Residue replacements in a minibinder against a mycobacterial ANTAR domain

The target is an ANTAR domain-containing protein from Mycobacteriaceae: MVLSLLTGSDGPVSSSLSARSLDIAKGVLIVLRGCDAAAAFDELVAASRRHRLPIFTLADALVAVAAGGTRRAAHLSAQVARAVEQEWGPLLAPRGATDTGDGLAE

The starting minibinder: SSLREFMIKMLKNILEFDDFDEEVAKEIRKFMKEELPNVTKEKALKEADKLEKMSKSDFFKADYKDARIYIKSMN

Co-folded model of the target and the binder:
Amino acid sequence: MVLSLLTGSDGPVSSSLSARSLDIAKGVLIVLRGCDAAAAFDELVAASRRHRLPIFTLADALVAVAAGGTRRAAHLSAQVARAVEQEWGPLLAPRGATDTGDGLAE
Amino acid sequence: SSLREFMIKMLKNILEFDDFDEEVAKEIRKFMKEELPNVTKEKALKEADKLEKMSKSDFFKADYKDARIYIKSMN
């Protein structure tokens, strides 16, 4: 019995953080895009293909960024963080540079 | 079922990578043909573990580990 931990190549990436990360990520997309769960999952799949990143890695990262915390996203590699920004940055950004809360959405 | 739908989407996505590990792809196609129609949680967990051990990509090994955790949490 040793450090079965991820001191190696597994890394501290999201893979073991939450059994629910995928479902939460779908929920984030459902709310932000007004789509259904199947479409949300398909979007995560498409992002996985574009960036060649694991689906669960992207799901955890999306949840971390959507929760609004630099602290929550601090464990993300630069590659993963950039992927989330490229895919969902505009969607997650405050609309606040312009109109606020009016539903005058993009 | 939600388990079967998840497995279909995940495994098909992996197969769509052009340069994916041929041994893993062969196993996925076999599982989809032989086991997926009547997939159980136990079979899905065993497949995720098998794929993790077969994979030559640390990248996908992490994905298979997470898939196993996700499947385990499903009712």

Every structure and every verdict on binding here is predicted, not measured.

Design 1. Introduced into the starting binder, our first baseline, Glu16→Pro + Asp66→Gly + Tyr70→Ile produces a large predicted loss in binding. No reliable complex emerges. The old residues formed a salt bridge to target Arg49, packed against target Phe56 and hydrogen-bonded to target Asp23, respectively. Proline and glycine may also destabilize the helices they enter.

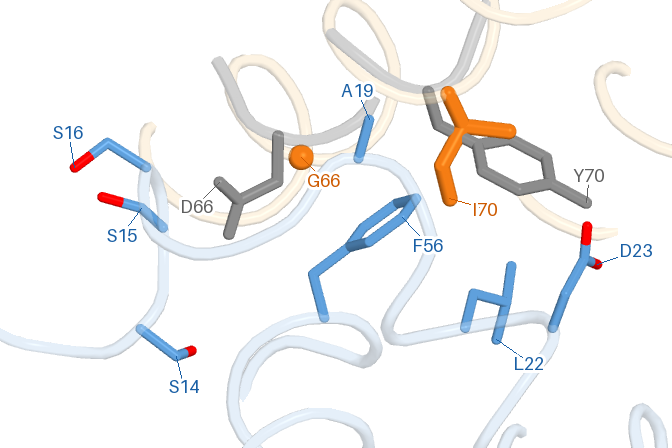
Tyr70→Ile and Asp66→Gly overlaid on the baseline pose near target Asp23 and Phe56, with old side chains gray, new ones orange and target residues blue. The close-ups each come from a single predicted structure, whose polar contacts are dashed; the text counts only contacts that most of the models share.

Design 2. Bottom line on Glu16→Ser + Asp66→Gln + Ser73→Gln: improved predicted binding. Ser16 in helix 1 rests against target Arg49 without the salt bridge. In helix 4, the longer, neutral Gln66 keeps target Phe56, reaches Leu17 and Ser18, and hydrogen-bonds to the Ala19 backbone, plausibly explaining the gain. Binder Gln73 only grazes Ala19. This becomes the baseline.

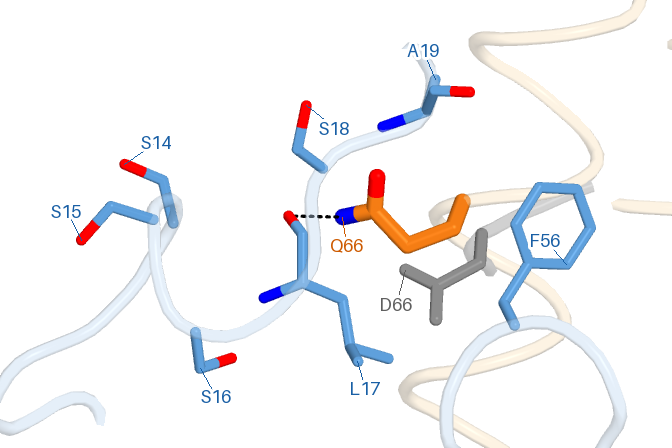
Asp66→Gln beside target Leu17, Ser18, Ala19 and Phe56.

Design 3. In silico, Met10→Leu + Phe17→His + Lys61→Arg + Tyr70→Ile should sharply lower affinity. The model cannot place the binder confidently. Met10 lay against target Ile55 and Phe56, Phe17 against Ser48 and Arg52, and Tyr70 made hydrogen bonds to Asp23 and Lys26 that isoleucine cannot. With three contacting residues replaced, blame cannot be assigned.

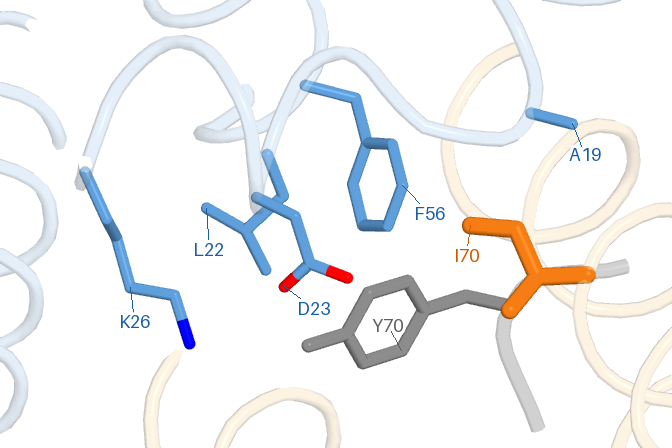
Tyr70→Ile near target Leu22, Asp23, Lys26 and Phe56.

Design 4. With Asp63→Phe + Ala67→Ser introduced, predicted affinity falls steeply. The pose becomes uncertain. Both helix 4 residues touched target Phe56, and Asp63 hydrogen-bonded to the backbone of Phe56 and Thr57. Phenylalanine's bulky ring cannot supply those bonds, while serine adds polarity beside an aromatic surface.

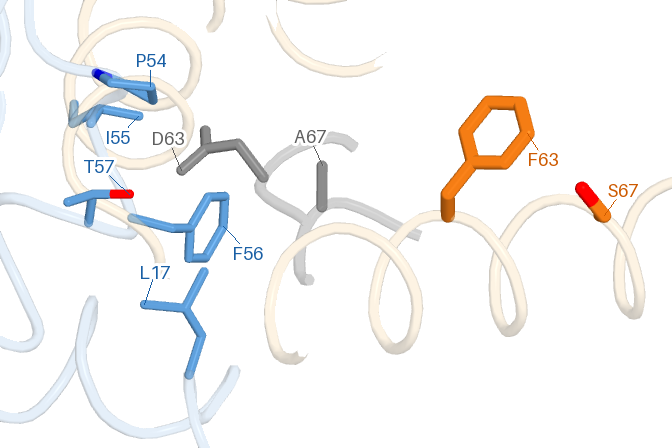
Asp63→Phe and Ala67→Ser overlaid on the baseline pose near target Pro54, Phe56 and Thr57.

Design 5. Once Ser16→Ala + Lys56→Ala is in the sequence, affinity is expected to be much lower. No dependable pose is found. Binder Ser16 merely leaned on target Arg49, and the loop residue Lys56 had no lasting contact, so the contacts do not explain this result.

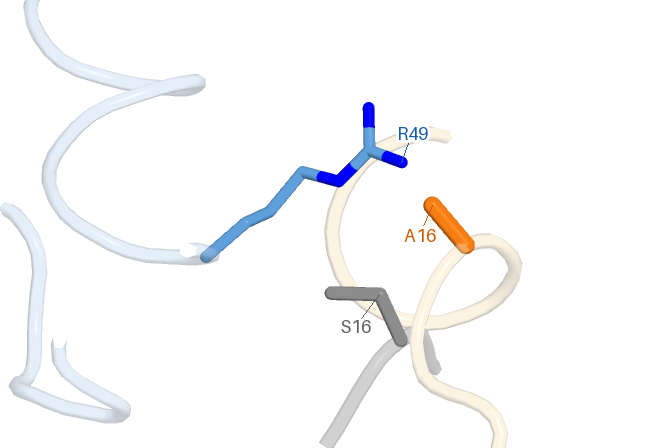
Ser16→Ala beside target Arg49.

Design 6. Introduced into the baseline, Lys9→Ile + Ser16→Glu produces a predicted loss in binding. Ile9 in helix 1 still meets target Phe41 but gives up the salt bridge to Asp42. Binder Glu16 recovers its bridge to target Arg49, while contacts with target Pro54, Phe56 and Thr57 thin out. Restoring a charge pair does not guarantee a net gain.

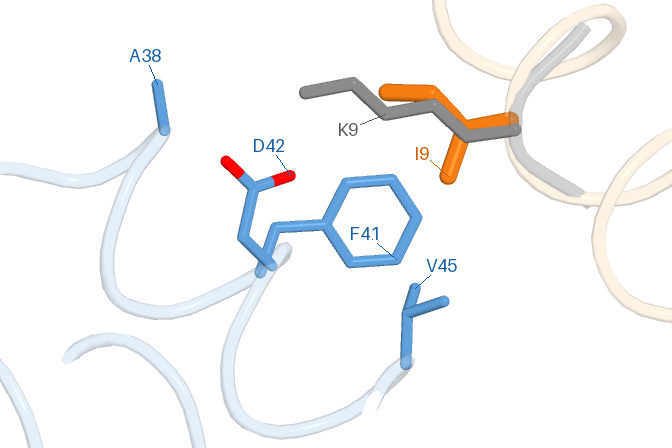
Lys9→Ile near target Phe41, Asp42 and Val45.

Design 7. Bottom line on Lys12→Arg + Asn13→Tyr: greatly improved predicted binding. Like the asparagine, Tyr13 in helix 1 touches target Val45 and hydrogen-bonds to Ser48, but it also packs against Ile55 and bonds to its backbone. A ring tipped with a hydroxyl suits this partly polar site. The binder shifts, losing its bridge to target Asp42. Position 12 makes no persistent contact, so tyrosine probably drives the gain. Both replacements enter the baseline.

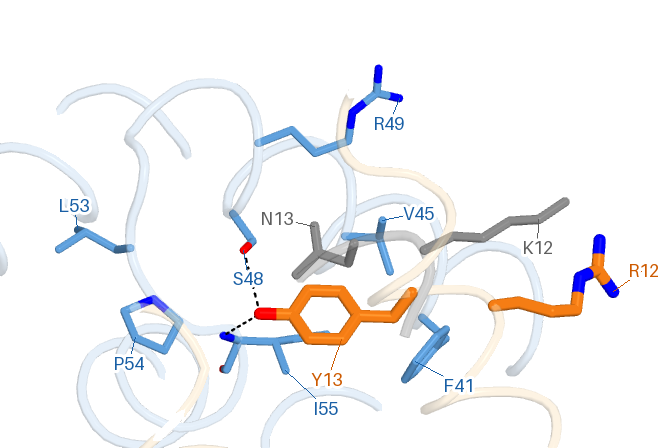
Asn13→Tyr and Lys12→Arg, with target Val45, Ser48 and Ile55.

Design 8. In silico, Phe6→Thr + Met10→Glu + Phe59→Met + Asp63→Ala should lower affinity drastically. No credible complex forms. Binder Phe6, Met10 and Asp63 all met target Phe56, while Phe59 covered Arg52, Leu53 and Pro54. Less nonpolar cover, a charge in a hydrophobic patch and missing backbone bonds could each contribute.

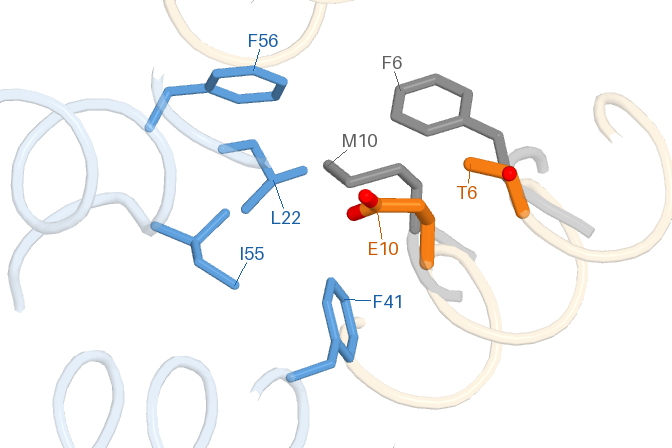
Met10→Glu and Phe6→Thr overlaid on the baseline pose near target Phe41, Ile55 and Phe56.

Design 9. With Lys9→Glu + Phe20→Leu + Asp58→Asn + Tyr70→Arg introduced, predicted affinity rises. Glu9 stays against target Phe41 and gains a salt bridge to Lys26. Arg70 trades tyrosine's packing and hydrogen bond for a salt bridge to target Asp23. Binder Leu20 and Asn58, both in loops, hold no regular contact. The complementary charges are the likeliest cause, though neither is tested alone. All four carry forward.

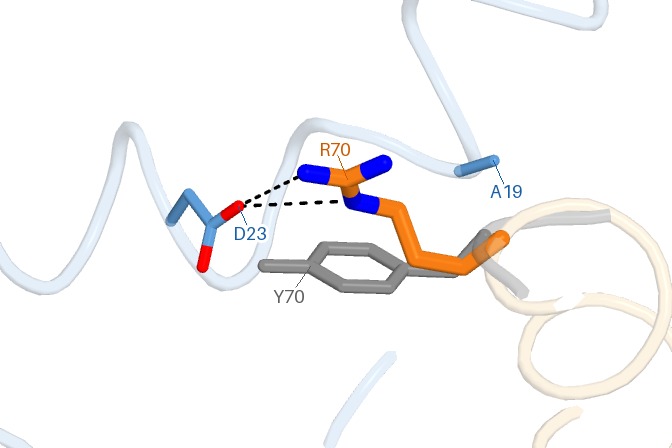
Tyr70→Arg beside target Ala19 and Asp23.

Design 10. Once Met10→Phe + Asp19→Glu + Ala62→Lys + Arg70→Ile is in place, affinity is expected to be lower. Flexible Met10 reached target Leu22, Phe41 and Phe56, whereas the rigid ring meets only Phe56. Ile70 also touches Phe56 but forfeits the Asp23 bridge, and Lys62 loses alanine's contact with target Pro54. Binder Glu19 preserves the bridge to target Arg52, making it the least likely culprit.

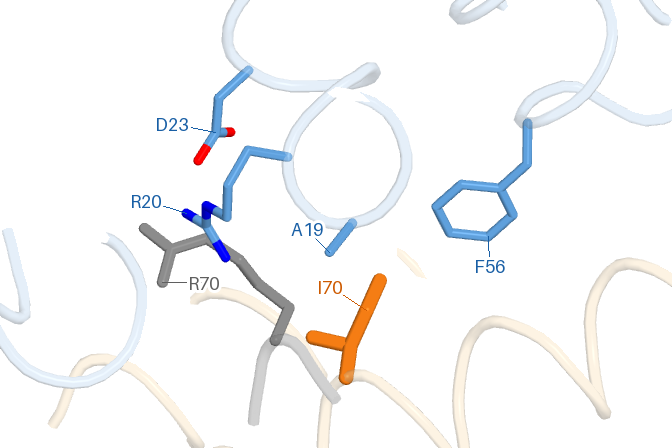
Arg70→Ile near target Asp23 and Phe56.

Design 11. Introduced into the baseline, Leu11→Ala + Asp63→Asn produces essentially no net change in predicted binding. Position 11 stays off the interface. Asn63 retains target Pro54 but loses Phe56 packing and the backbone bonds to Ile55 and Phe56. New contacts, including binder Gln66 with target Thr57 and binder Arg70 with Phe56, may compensate. The baseline stands.

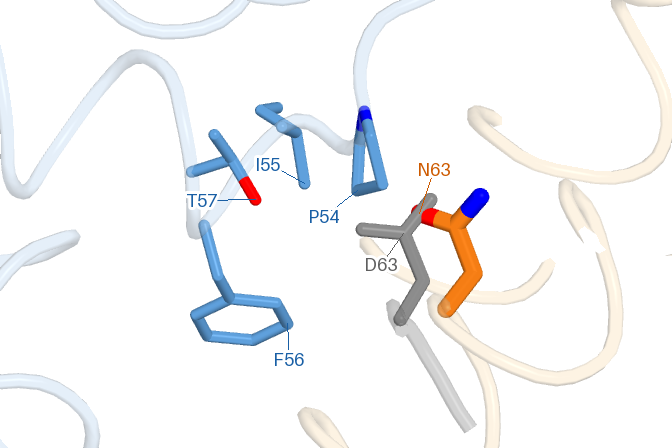
Asp63→Asn beside target Pro54, Ile55, Phe56 and Thr57.

Design 12. Bottom line on Met10→Trp + Tyr13→Ala: far poorer predicted binding. Despite its size, Trp10 touches only target Phe56, as phenylalanine did. Ala13 keeps target Ile55 but loses Val45 and both hydrogen bonds. Binder Glu9 also ends up near the like-charged target Asp23, a possible further penalty.

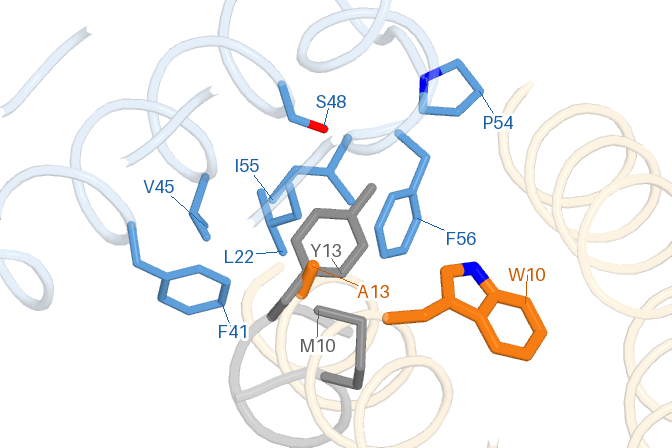
Tyr13→Ala and Met10→Trp near target Phe41, Val45, Ile55 and Phe56.

Design 13. In silico, Phe59→Tyr + Gln73→Asn should lower affinity. In its loop, Tyr59 gains hydrogen bonds to target Ser48 and the Leu53 backbone but leaves Pro54. Asn73 loses glutamine's faint contacts with target Ser16, Ala19 and Arg20. The new bonds may not repay the lost packing and the cost of taking a hydroxyl out of water.

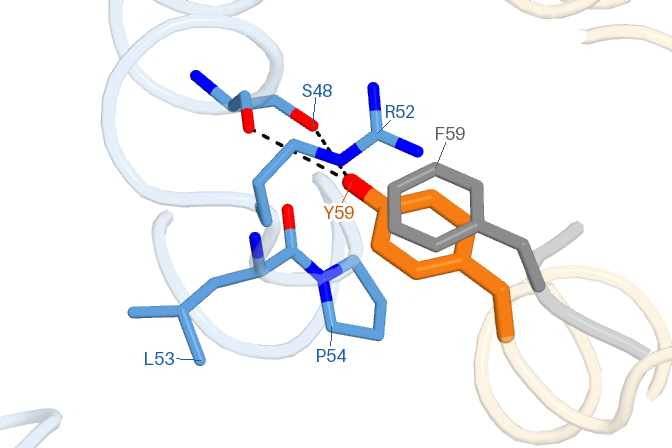
Phe59→Tyr among target Ser48, Arg52, Leu53 and Pro54.

Design 14. With Glu9→Val + Phe17→Ser + Gln73→Tyr introduced, predicted affinity drops heavily. The binder's placement becomes unreliable. Valine cannot pair with target Lys26, and serine is probably too small to replace the loop's Phe17 ring against target Ser48, Arg49 and Arg52. Gln73 had only marginal contacts.

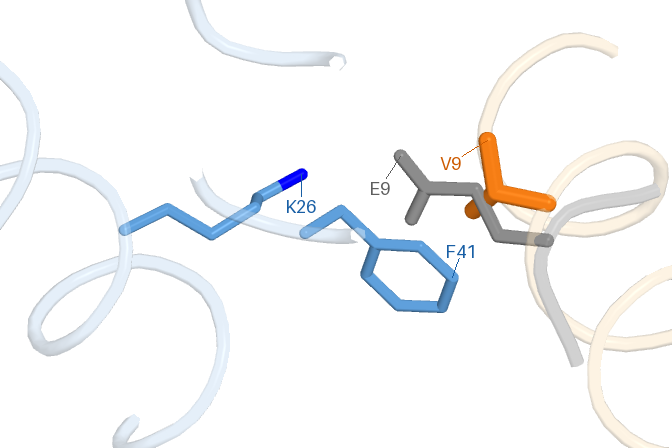
Glu9→Val near target Lys26 and Phe41.

Design 15. Once Tyr13→Asn + Asp63→Asn + Gln73→Ser is in the sequence, affinity is expected to be much lower. Asn13 keeps target Ser48 and Ile55 but loses Val45 and the Ile55 backbone bond, and the binder shifts. Asn63 again holds only target Pro54, while Ser73 skims target Ser18 and Ala19. Since design 11 tolerated Asn63, losing tyrosine is the leading suspect.

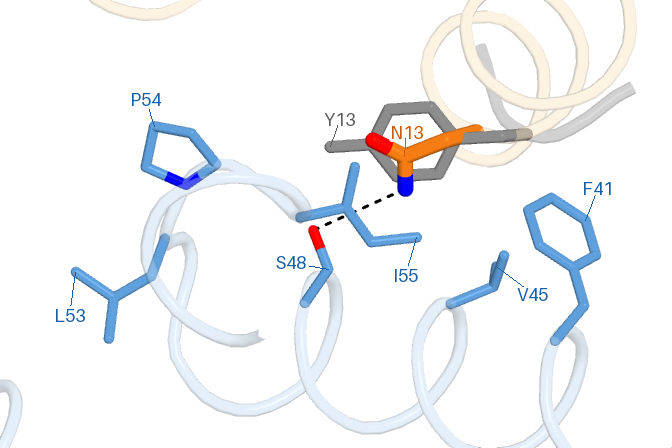
Tyr13→Asn near target Val45, Ser48 and Ile55.

Design 16. Introduced into the baseline, Phe6→Tyr + Glu9→Trp + Phe59→Glu + Asp63→Phe produces a large predicted loss in binding. No trustworthy pose results. Trp9 cannot form the bridge to target Lys26, nor Phe63 the bonds to the target backbone. Glu59 puts charge where a ring covered target Leu53 and Pro54, and Tyr6 adds a hydroxyl to a ring that faced target Phe56. Their separate effects are unknown.

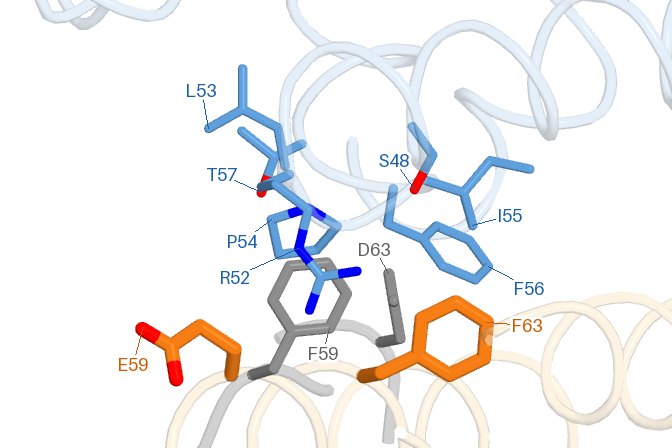
Phe59→Glu and Asp63→Phe overlaid on the baseline pose near target Leu53, Pro54 and Phe56.

The best binder is design 9, which accumulates the replacements from designs 2, 7 and 9. Its modelled interface is confident, and it is predicted to bind far better than the start.

Its sequence: SSLREFMIEMLRYILSFDDLDEEVAKEIRKFMKEELPNVTKEKALKEADKLEKMSKSNFFKADYKQARIRIKQMN

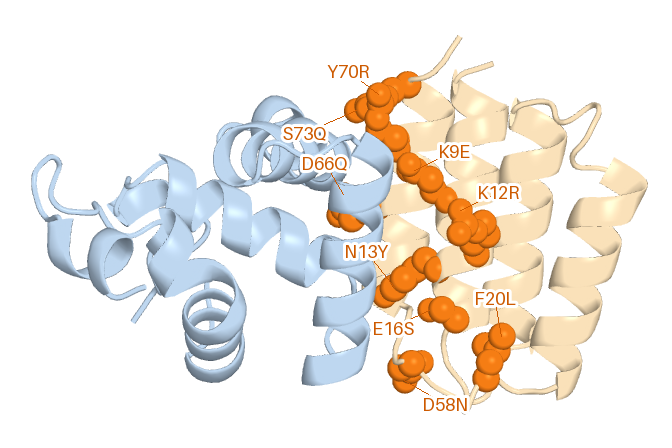
The whole final complex, with the target pale blue, the binder pale orange and side chains that differ from the start as orange spheres.

The predictions favor a binder that surrounds target Phe56 with Phe6, a flexible Met10, Asp63 and Gln66. The last two also hydrogen-bond to the target backbone, although asparagine appears acceptable at 63. The best-supported preference is tyrosine at binder position 13, spanning target Val45, Ser48 and Ile55. Binder Phe17 and Phe59 supply rings against target Ser48, Arg49 and Arg52 through Pro54, while small Ala62 and Ile69 rest on target Pro54 and Ala19. Around this core, the models favor complementary charges: binder Glu9 with target Lys26, an acid at 19 with target Arg52, and Arg70 with target Asp23.

They disfavor aromatic or charged residues at binder position 10, shorter side chains at 13, loss of the ring at 17, more polar residues at 59, phenylalanine at 63 and isoleucine at 70. Because every design combines replacements, each of these preferences remains an inference.